# Editing a minibinder against tRNA(adenine(34)) deaminase

The target is tRNA(adenine(34)) deaminase from Helotiales.

Target sequence: MTSPVVTWPEDAASMSEGERDVHVRFMREALVMAELALKTNEVPVGCVFVHDGKVIGRGMNATNASHNGTRHAEFIAISEILSSSTPKHHPSILQKCDLYVTIEPCIMCASLLRQFGVRKVWFGGGNERFGGTGGVLDIHLSNGRELGDKGEQRRIESDYEVSGGWLREEAIVFLRRFYVSGNEKAPEPKKEKKERVLKLDVEPVVKRAKVDG

Starting binder sequence: MTEAERKLYARLTPAQREVFHSPEMQLLKDNGMSARVVELFIKMDLALITDPEEYKRLIRELLQQ

Structure prediction before any mutation:
């Protein structure tokens, strides 16, 4: 897919090697969650939320099992932080968190992250079909301004930063393994033409669930 | 359930009511999101594949909340 958002440049010029190592380590923790999703026959997307240098919430994709399009890794992790955590966290803690997620958040998740005020999102591979932080829409930025009208809205404070490409190849390998390892309705792997993915990977598990209900 | 949430629920379709009861929507309700924000997420969940133009419209409205 030639969508301009998937290929966000690495922020190497703004980071020391030590800083980059921190982000790689947290992205590897997100990849562990993606591997768990793969083992449970879910699209292998995983994430961690980091506050003050420590992971405080983890999630992996669960949309196949739940028939619910909002059961992406990000929702699962936030639910752990806010609902089932020990200790319990107030929602405002998310404003001091960075999210590390193996695949660019979808539009709905990008909107969720904005509603909770997440500070920054680090992602691996882009999501050319449903990406909300550069792939299809830029929910993290100017979409927070209604139609160009700056009419006293403080929604700019809800914008958050995004940085993609972190361990991108590893994230993509998990997606390929999911589709190659014999997934009942997995779309064909995108060999070059990424655009066909849109038709094949159109949430065969999430939105199809509406028919059974 | 607040009065606004009760009024929302009353006008939802059966499919929307199922999403309304999901843990994800409960997370939003328990953490201070308005009934309107919840309504928009429910509608976005159901429109994601079936009505892309409606989905985009719902996103724009959500960003104004």
């Amino acid at each position: 897919m030639t969508s301009p958002v998937v290929t966000w440049p690495e922020d190497a010029a703004s980071m020391s090697e030590g800083e980059r190592d921190v982000h790689v380590r947290f992205m590897r923790e997100a990849l562990v969650m993606a591997e768990l999703a793969l083992k449970t026959n879910e699209v292998p997307v995983g994430c961690v939320f980091v506050h003050d240098g420590k992971v405080i919430g983890r999630g992996m994709n669960a949309t196949n099992a739940s028939h619910n399009g909002t059961r992406h890794a990000e929702f699962i992790a936030i639910s752990e932080i806010l609902s089932s955590s020990t200790p319990k966290h107030h929602p405002s803690i998310l404003q001091k968190c960075d999210l590390y997620v193996t695949i660019e958040p979808c539009i709905m998740c990008a909107s969720l992250l904005r509603q909770f005020g997440v500070r920054k999102v680090w992602f691996g591979g882009g999501n050319e079909r449903f990406g909300g932080t550069g792939g299809v829409l830029d929910i993290h930025l100017s979409n927070g301004r209604e139609l160009g009208d700056k009419g006293e809205q403080r929604r700019i404070e809800s914008d958050y930063e995004v940085s993609g490409g972190w361990l991108r190849e590893e994230a993509i390998v998990f997606l390929r393994r999911f589709y190659v390892s014999g997934n009942e309705k997995a779309p064909e792997p995108k060999k070059e033409k990424k655009e066909r993915v849109l038709k094949l990977d159109v949430e065969p598990v999430v939105k199809r669930a509406k028919v059974d209900g | 359930m607040t009065e606004a949430e009760r009024k929302l629920y009353a006008r939802l379709t059966p499919a929307q009511r199922e999403v309304f009861h999901s843990p994800e929507m409960q997370l939003l309700k328990d953490n201070g999101m308005s009934a309107r924000v919840v309504e928009l997420f429910i509608k976005m969940d159901l429109a994601l594949i079936t009505d892309p133009e409606e989905y985009k419209r719902l996103i724009r409205e959500l960003l104004q909340q």

All structures and binding effects described here are predicted by computation rather than measured in a laboratory.

## 1. Positions 24 and 49

The first variant changes the binder's E to Y at position 24 and I to K at position 49, and the modelled interaction gets weaker. In the starting design, E24 on helix 3 forms a salt bridge with target R71 and rests against target T70 and F75, while loop residue I49 has no stable contact. Neither replacement can be placed reliably. Losing the charge pair is a plausible cause, but the two edits are not tested separately.

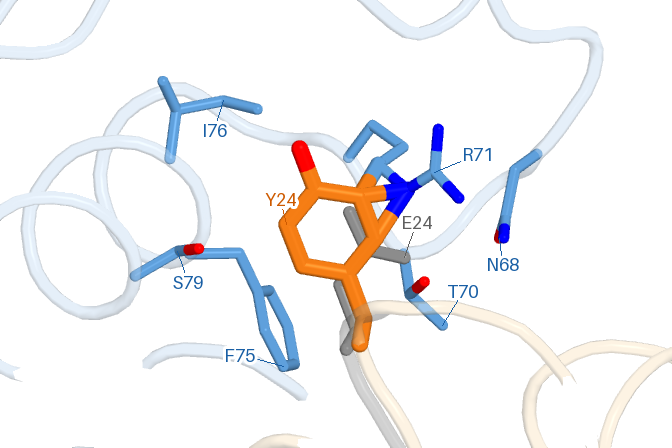
E to Y at binder position 24, with the old side chain in gray, the new one in orange and target residues, including T70, R71 and F75, in blue. The close-ups each come from a single predicted structure, whose polar contacts are dashed; a bond that most other predictions lack is treated as absent in the text.

## 2. Position 33

M to H at position 33 weakens the modelled interaction. From a binder loop, M33 lies against target Q115 and F116, whereas the placement of histidine is uncertain. A flexible, nonpolar methionine probably fits beside the target's aromatic ring better than a rigid, more polar imidazole.

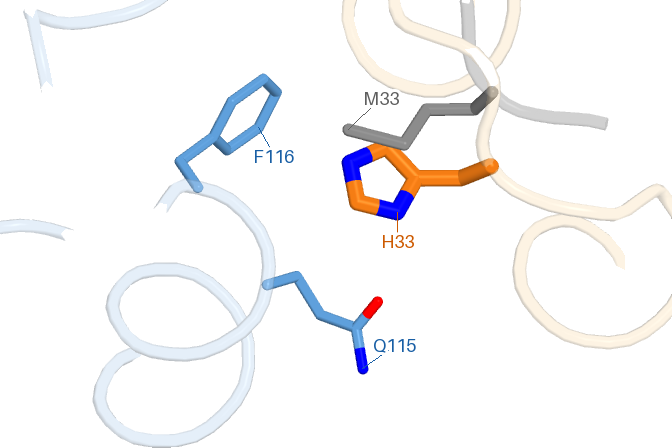
M to H at binder position 33, beside target Q115 and F116.

## 3. Position 63

With L to R at position 63, the modelled interaction is essentially unchanged. L63, on binder helix 5, touches target R114 and N143, and its backbone hydrogen bonds to target R155. Arginine instead meets target I139, the binder shifts, and its L62 comes against target S111. The gains and losses appear to cancel, and the starting design remains the best design so far.

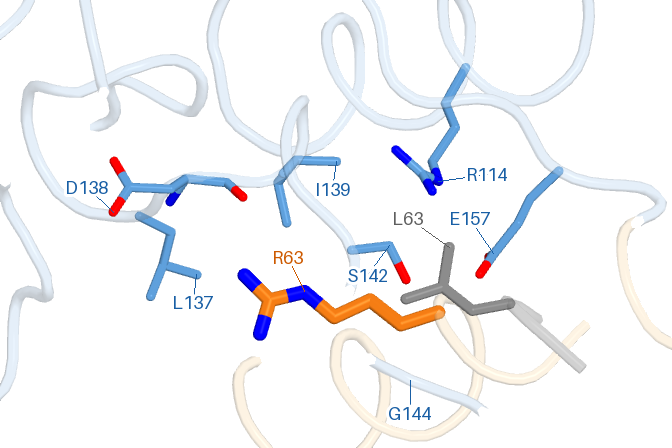
L to R at binder position 63, with target R114, D138, I139 and S142.

## 4. Position 27

Changing L to Y at position 27 gives a weaker modelled interaction. L27 on binder helix 3 makes a hydrophobic contact with target I78, and no dependable arrangement emerges for tyrosine. Its longer ring and polar hydroxyl may be hard to accommodate against this target helix.

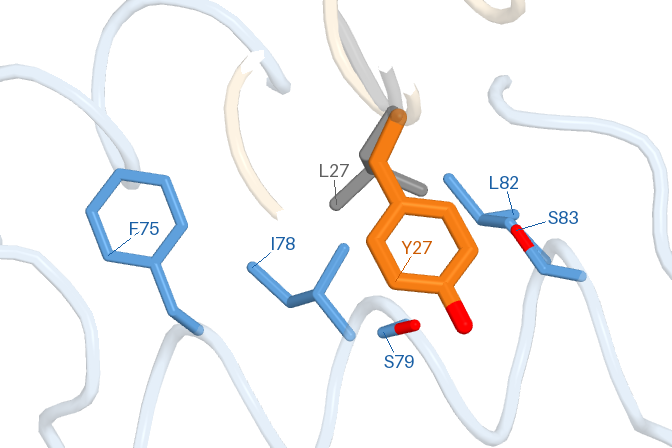
L to Y at binder position 27, overlaid on the earlier design's pose, with target F75, I78, S79 and L82.

## 5. Position 31

The edit is N to L at position 31, and the modelled interaction loses strength. N31, also on binder helix 3, sits against target P91 and F116. Leucine might seem a natural partner for these nonpolar residues, yet the prediction cannot settle its location. Asparagine's shape or polarity may matter here, although the contacts do not show how.

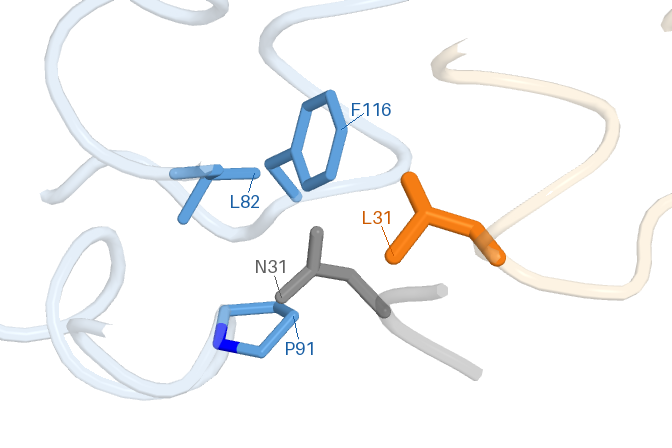
N to L at binder position 31, near target L82, P91 and F116.

## 6. Positions 48 and 63

Together, L to Q at position 48 and L to R at position 63 make the modelled interaction stronger. On binder helix 4, L48 only grazes target F130, and glutamine is similarly light against target G69 and M108. The binder shifts, and position 63 trades its contacts with target R114, N143 and R155 for a faint touch on S142 and N143.

Arginine alone makes little difference in variant 3, which suggests that glutamine contributes, by itself or in partnership with it. These sparse contacts do not explain the gain. Both edits are carried forward.

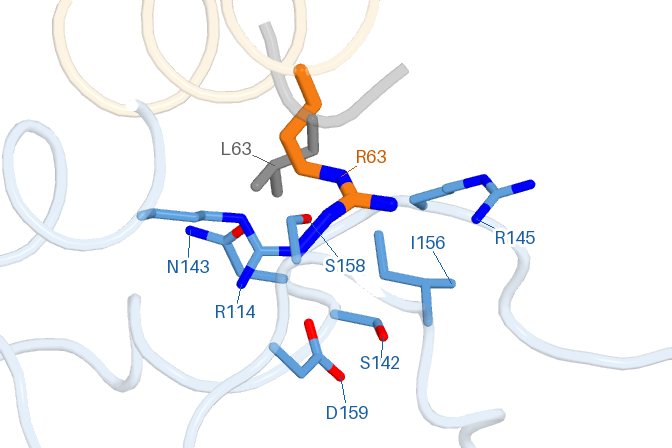
L to R at binder position 63, with target R114, S142, N143 and R145.

## 7. Position 49

I to D at position 49 strengthens the modelled interaction. In the best design so far, this binder loop residue leans on target H67, while aspartate has no lasting target contact. A charged group may suit a loop exposed to water better than a hydrophobic one, but no new contact at this position accounts for the result. D49 is kept alongside Q48 and R63.

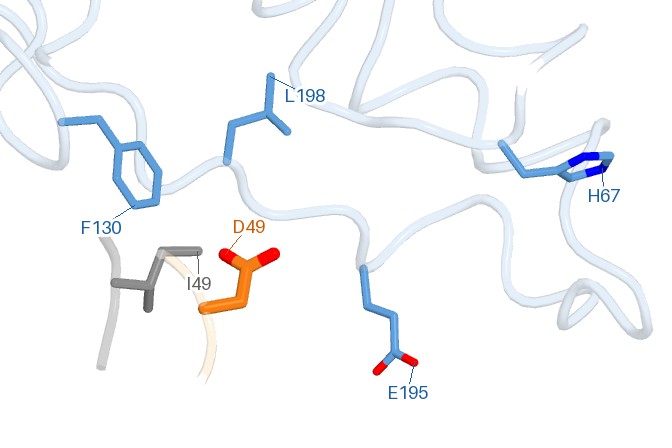
I to D at binder position 49, with target H67, F130, E195 and L198.

## 8. Position 48

After Q to Y at position 48, the modelled interaction is much weaker. Binder Q48 just brushes target M108, and tyrosine finds no consistent partner. So small a contact loss does not explain so large a drop, though the bulky ring may be awkward at this end of helix 4. Glutamine stays.

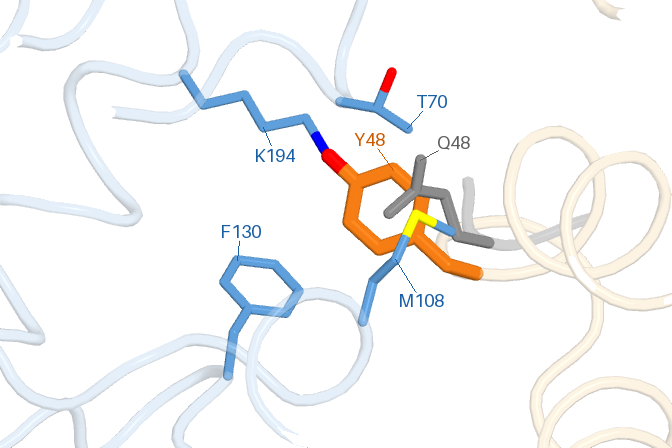
Q to Y at binder position 48, with target T70, M108 and F130.

## 9. Position 41

F to K at position 41 sharply weakens the modelled interaction. F41 projects from binder helix 4 onto M108, S111, L112 and Q115 along one face of a target helix. Lysine has no well-defined placement. It removes a broad aromatic surface and would bring a charge into a largely nonpolar patch, both of which are likely to be costly.

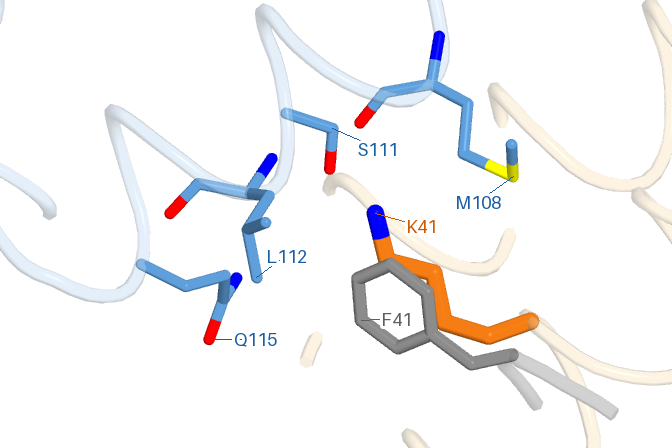
F to K at binder position 41, facing target M108, S111, L112 and Q115.

## 10. Position 45

This variant changes D to S at position 45, and the modelled interaction weakens. D45 on binder helix 4 presses against target M108, which the shorter serine scarcely reaches. Farther away, binder R63 moves from the like charge of target R114, but also loses the hydrogen bonds it makes to the backbone of target D138 and L141 in the best design so far. Aspartate may therefore help seat the binder as a whole, and it is retained.

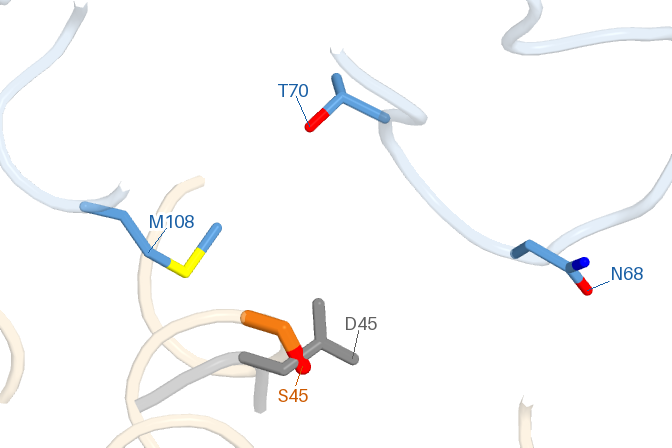
D to S at binder position 45, near target N68, T70 and M108.

## 11. Positions 27 and 48

Combining L to Y at position 27 with Q to I at position 48 leaves the modelled interaction far weaker. Beforehand, binder L27 nestles against target I78, S79 and L82, and binder Q48 skims target M108. Afterward, neither position is modelled with confidence. The tyrosine is also unfavorable in variant 4, but that is a different background, so the blame cannot be divided between these edits.

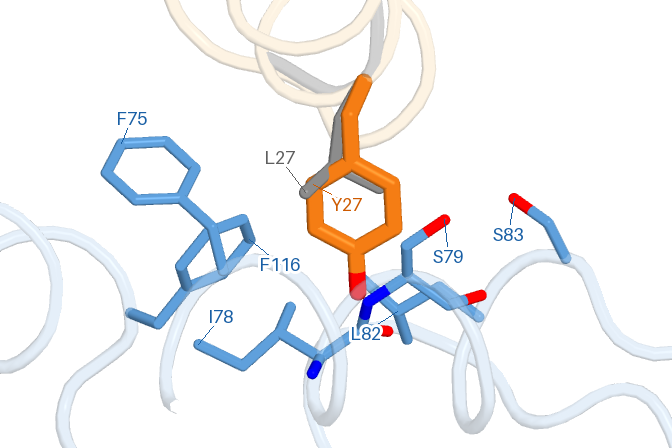
L to Y at binder position 27, superimposed on the earlier design's pose, with target I78, S79, L82 and F116.

## 12. Positions 55 and 59

Y to R at position 55 and I to W at position 59 leave the modelled interaction about as strong as before. Both original residues, on binder helix 5, contact target I107. Arginine keeps that contact, while tryptophan reaches target L137 and I139 instead.

As the binder shifts, its F41 gains target F75 and its K56 gains target L137. In exchange, binder V37 leaves target Q115, and binder R63 loses its contact with target I139 and its hydrogen bond to the target D138 backbone. This looks like an even trade, and neither edit is kept.

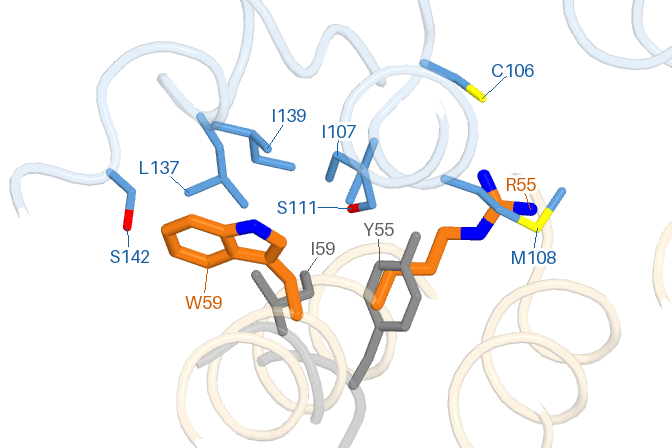
Y to R at binder position 55 and I to W at position 59, with target I107, M108, L137 and I139.

## 13. Position 41

With F to Y at position 41, the modelled interaction becomes much weaker. Tyrosine keeps the contact with target M108, adds F75 and hydrogen bonds to the L112 backbone, but gives up phenylalanine's packing against S111, L112 and Q115. The binder moves, separating its V37 from target Q115 and its R63 from target R114 and the D138 backbone. Accommodating one hydroxyl seems to cost more than the new hydrogen bond returns.

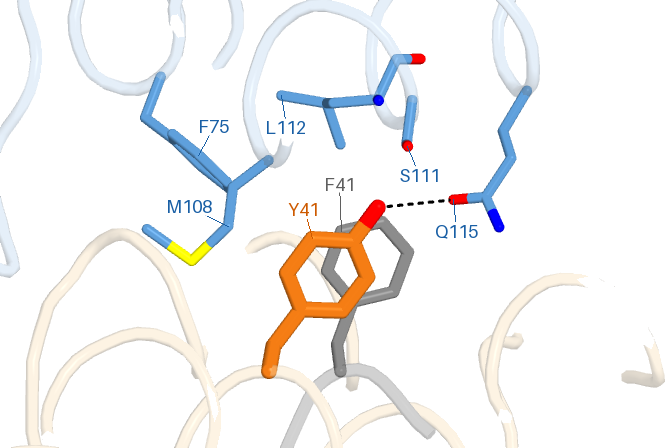
F to Y at binder position 41, among target F75, M108, L112 and Q115.

## 14. Position 41

F to W at position 41 greatly weakens the modelled interaction. Phenylalanine's fit against target M108, S111, L112 and Q115 gives way to an uncertain arrangement, perhaps because the double ring is too large. Taken with lysine and tyrosine, this suggests a site that is selective for both size and nonpolar character. F41 stays.

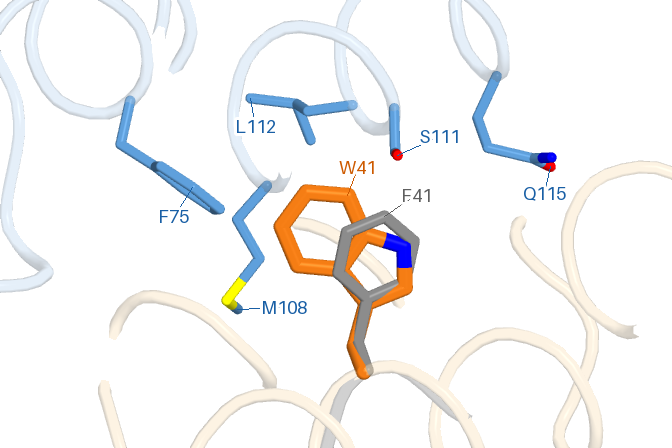
F to W at binder position 41, overlaid on the earlier design's pose, with target F75, M108, L112 and Q115.

## 15. Position 63

Changing R to A at position 63 makes the modelled interaction weaker. In the best design so far, binder R63 hydrogen bonds to the backbone of target D138, I139 and L141, as well as to N143, and lies against I139 and N143. Alanine only grazes target R114, S142 and N143, and the binder shifts. Arginine's reach and hydrogen bond donors appear to suit this target loop despite the positive charge of R114 nearby.

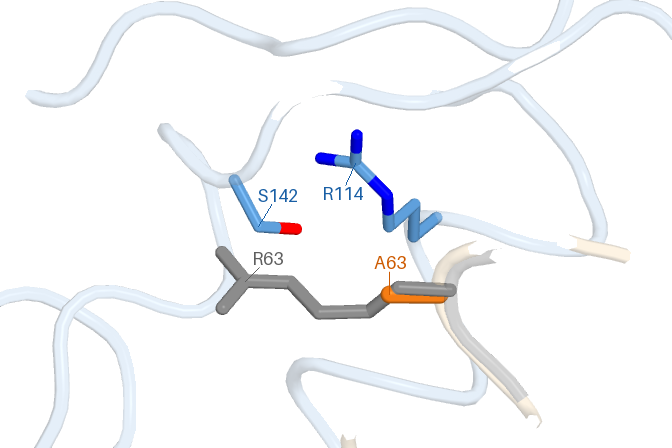
R to A at binder position 63, with the old binder laid onto the new pose beside target R114 and S142.

## 16. Positions 22 and 63

Pairing S to A at position 22 with R to Y at position 63 yields a weaker modelled interaction. Binder loop position 22 has no persistent target contact with either side chain. In a shifted pose, tyrosine touches target S111 and I139 and hydrogen bonds to S111, but arginine's bonds to the target loop are gone. That loss would agree with variant 15, although an effect of position 22 cannot be excluded. Neither edit is kept.

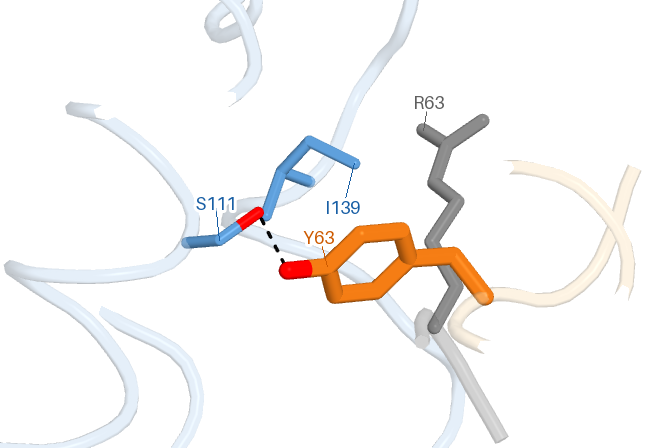
R to Y at binder position 63, with the old binder laid onto the new pose beside target S111 and I139.

## 17. Position 59

I to G at position 59 makes the modelled interaction much stronger. I59 on binder helix 5 rests on target I107, whereas glycine only lightly touches target I107, S111 and I139. The gains appear on binder helix 4: F41 reaches target F75, M44 meets target I107, and D45 hydrogen bonds to the target G69 backbone.

Glycine usually destabilizes a helix, but removing this side chain may let the neighboring helix settle against the target. Size alone is unlikely to be the rule, since tryptophan is tolerated here alongside R55 in variant 12. The edit is kept.

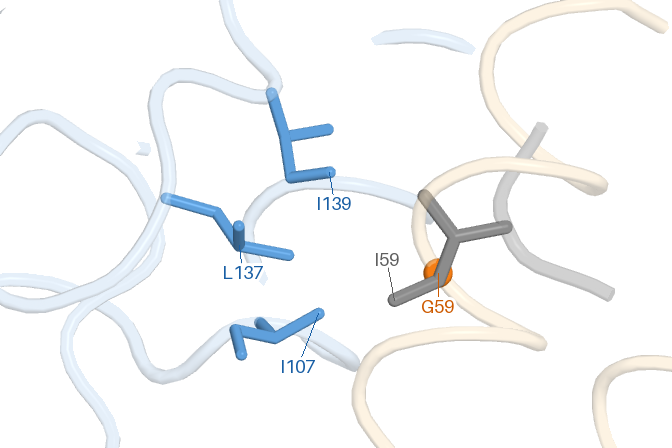
I to G at binder position 59, near target I107, L137 and I139.

## The resulting design

Variant 17 is the best overall, with a far stronger modelled interaction than the starting design. It carries L to Q at position 48, I to D at position 49, I to G at position 59 and L to R at position 63, and its interface is predicted with confidence.

Final binder sequence: MTEAERKLYARLTPAQREVFHSPEMQLLKDNGMSARVVELFIKMDLAQDTDPEEYKRLGRELRQQ

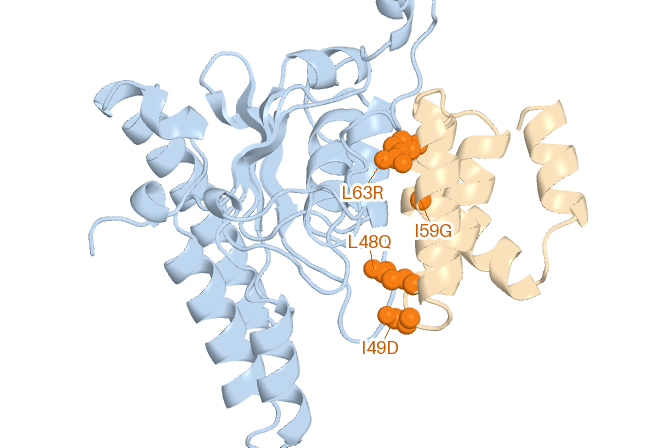
The whole final complex, with the target in pale blue, the binder in pale orange and the side chains that differ from the start as orange spheres.

## What this target wants from a binder

The predictions favor a closely fitted, nonpolar center. Binder F41 lies against target F75, M108, S111, L112 and Q115, and lysine, tyrosine and tryptophan all fare much worse there. Nearby, they favor leucine over tyrosine at binder position 27 against target I78 and L82, and, around target F116, asparagine over leucine at binder position 31 and methionine over histidine at 33.

Polar contacts flank this center. Aspartate at binder position 45 bonds to the backbone of target G69 and T70, and arginine at binder position 63 engages the target loop from D138 to N143. Shortening either weakens the modelled interaction. Binder E24 pairs with target R71 and looks worth preserving, though it is never edited alone.

At the remaining edited sites, the predictions favor glutamine at binder position 48, aspartate at 49 and glycine at 59, none of which makes extensive contact. They argue against adding aromatic bulk at positions 27, 41 or 48, and against gaining one local contact at the expense of the fit across the rest of the interface.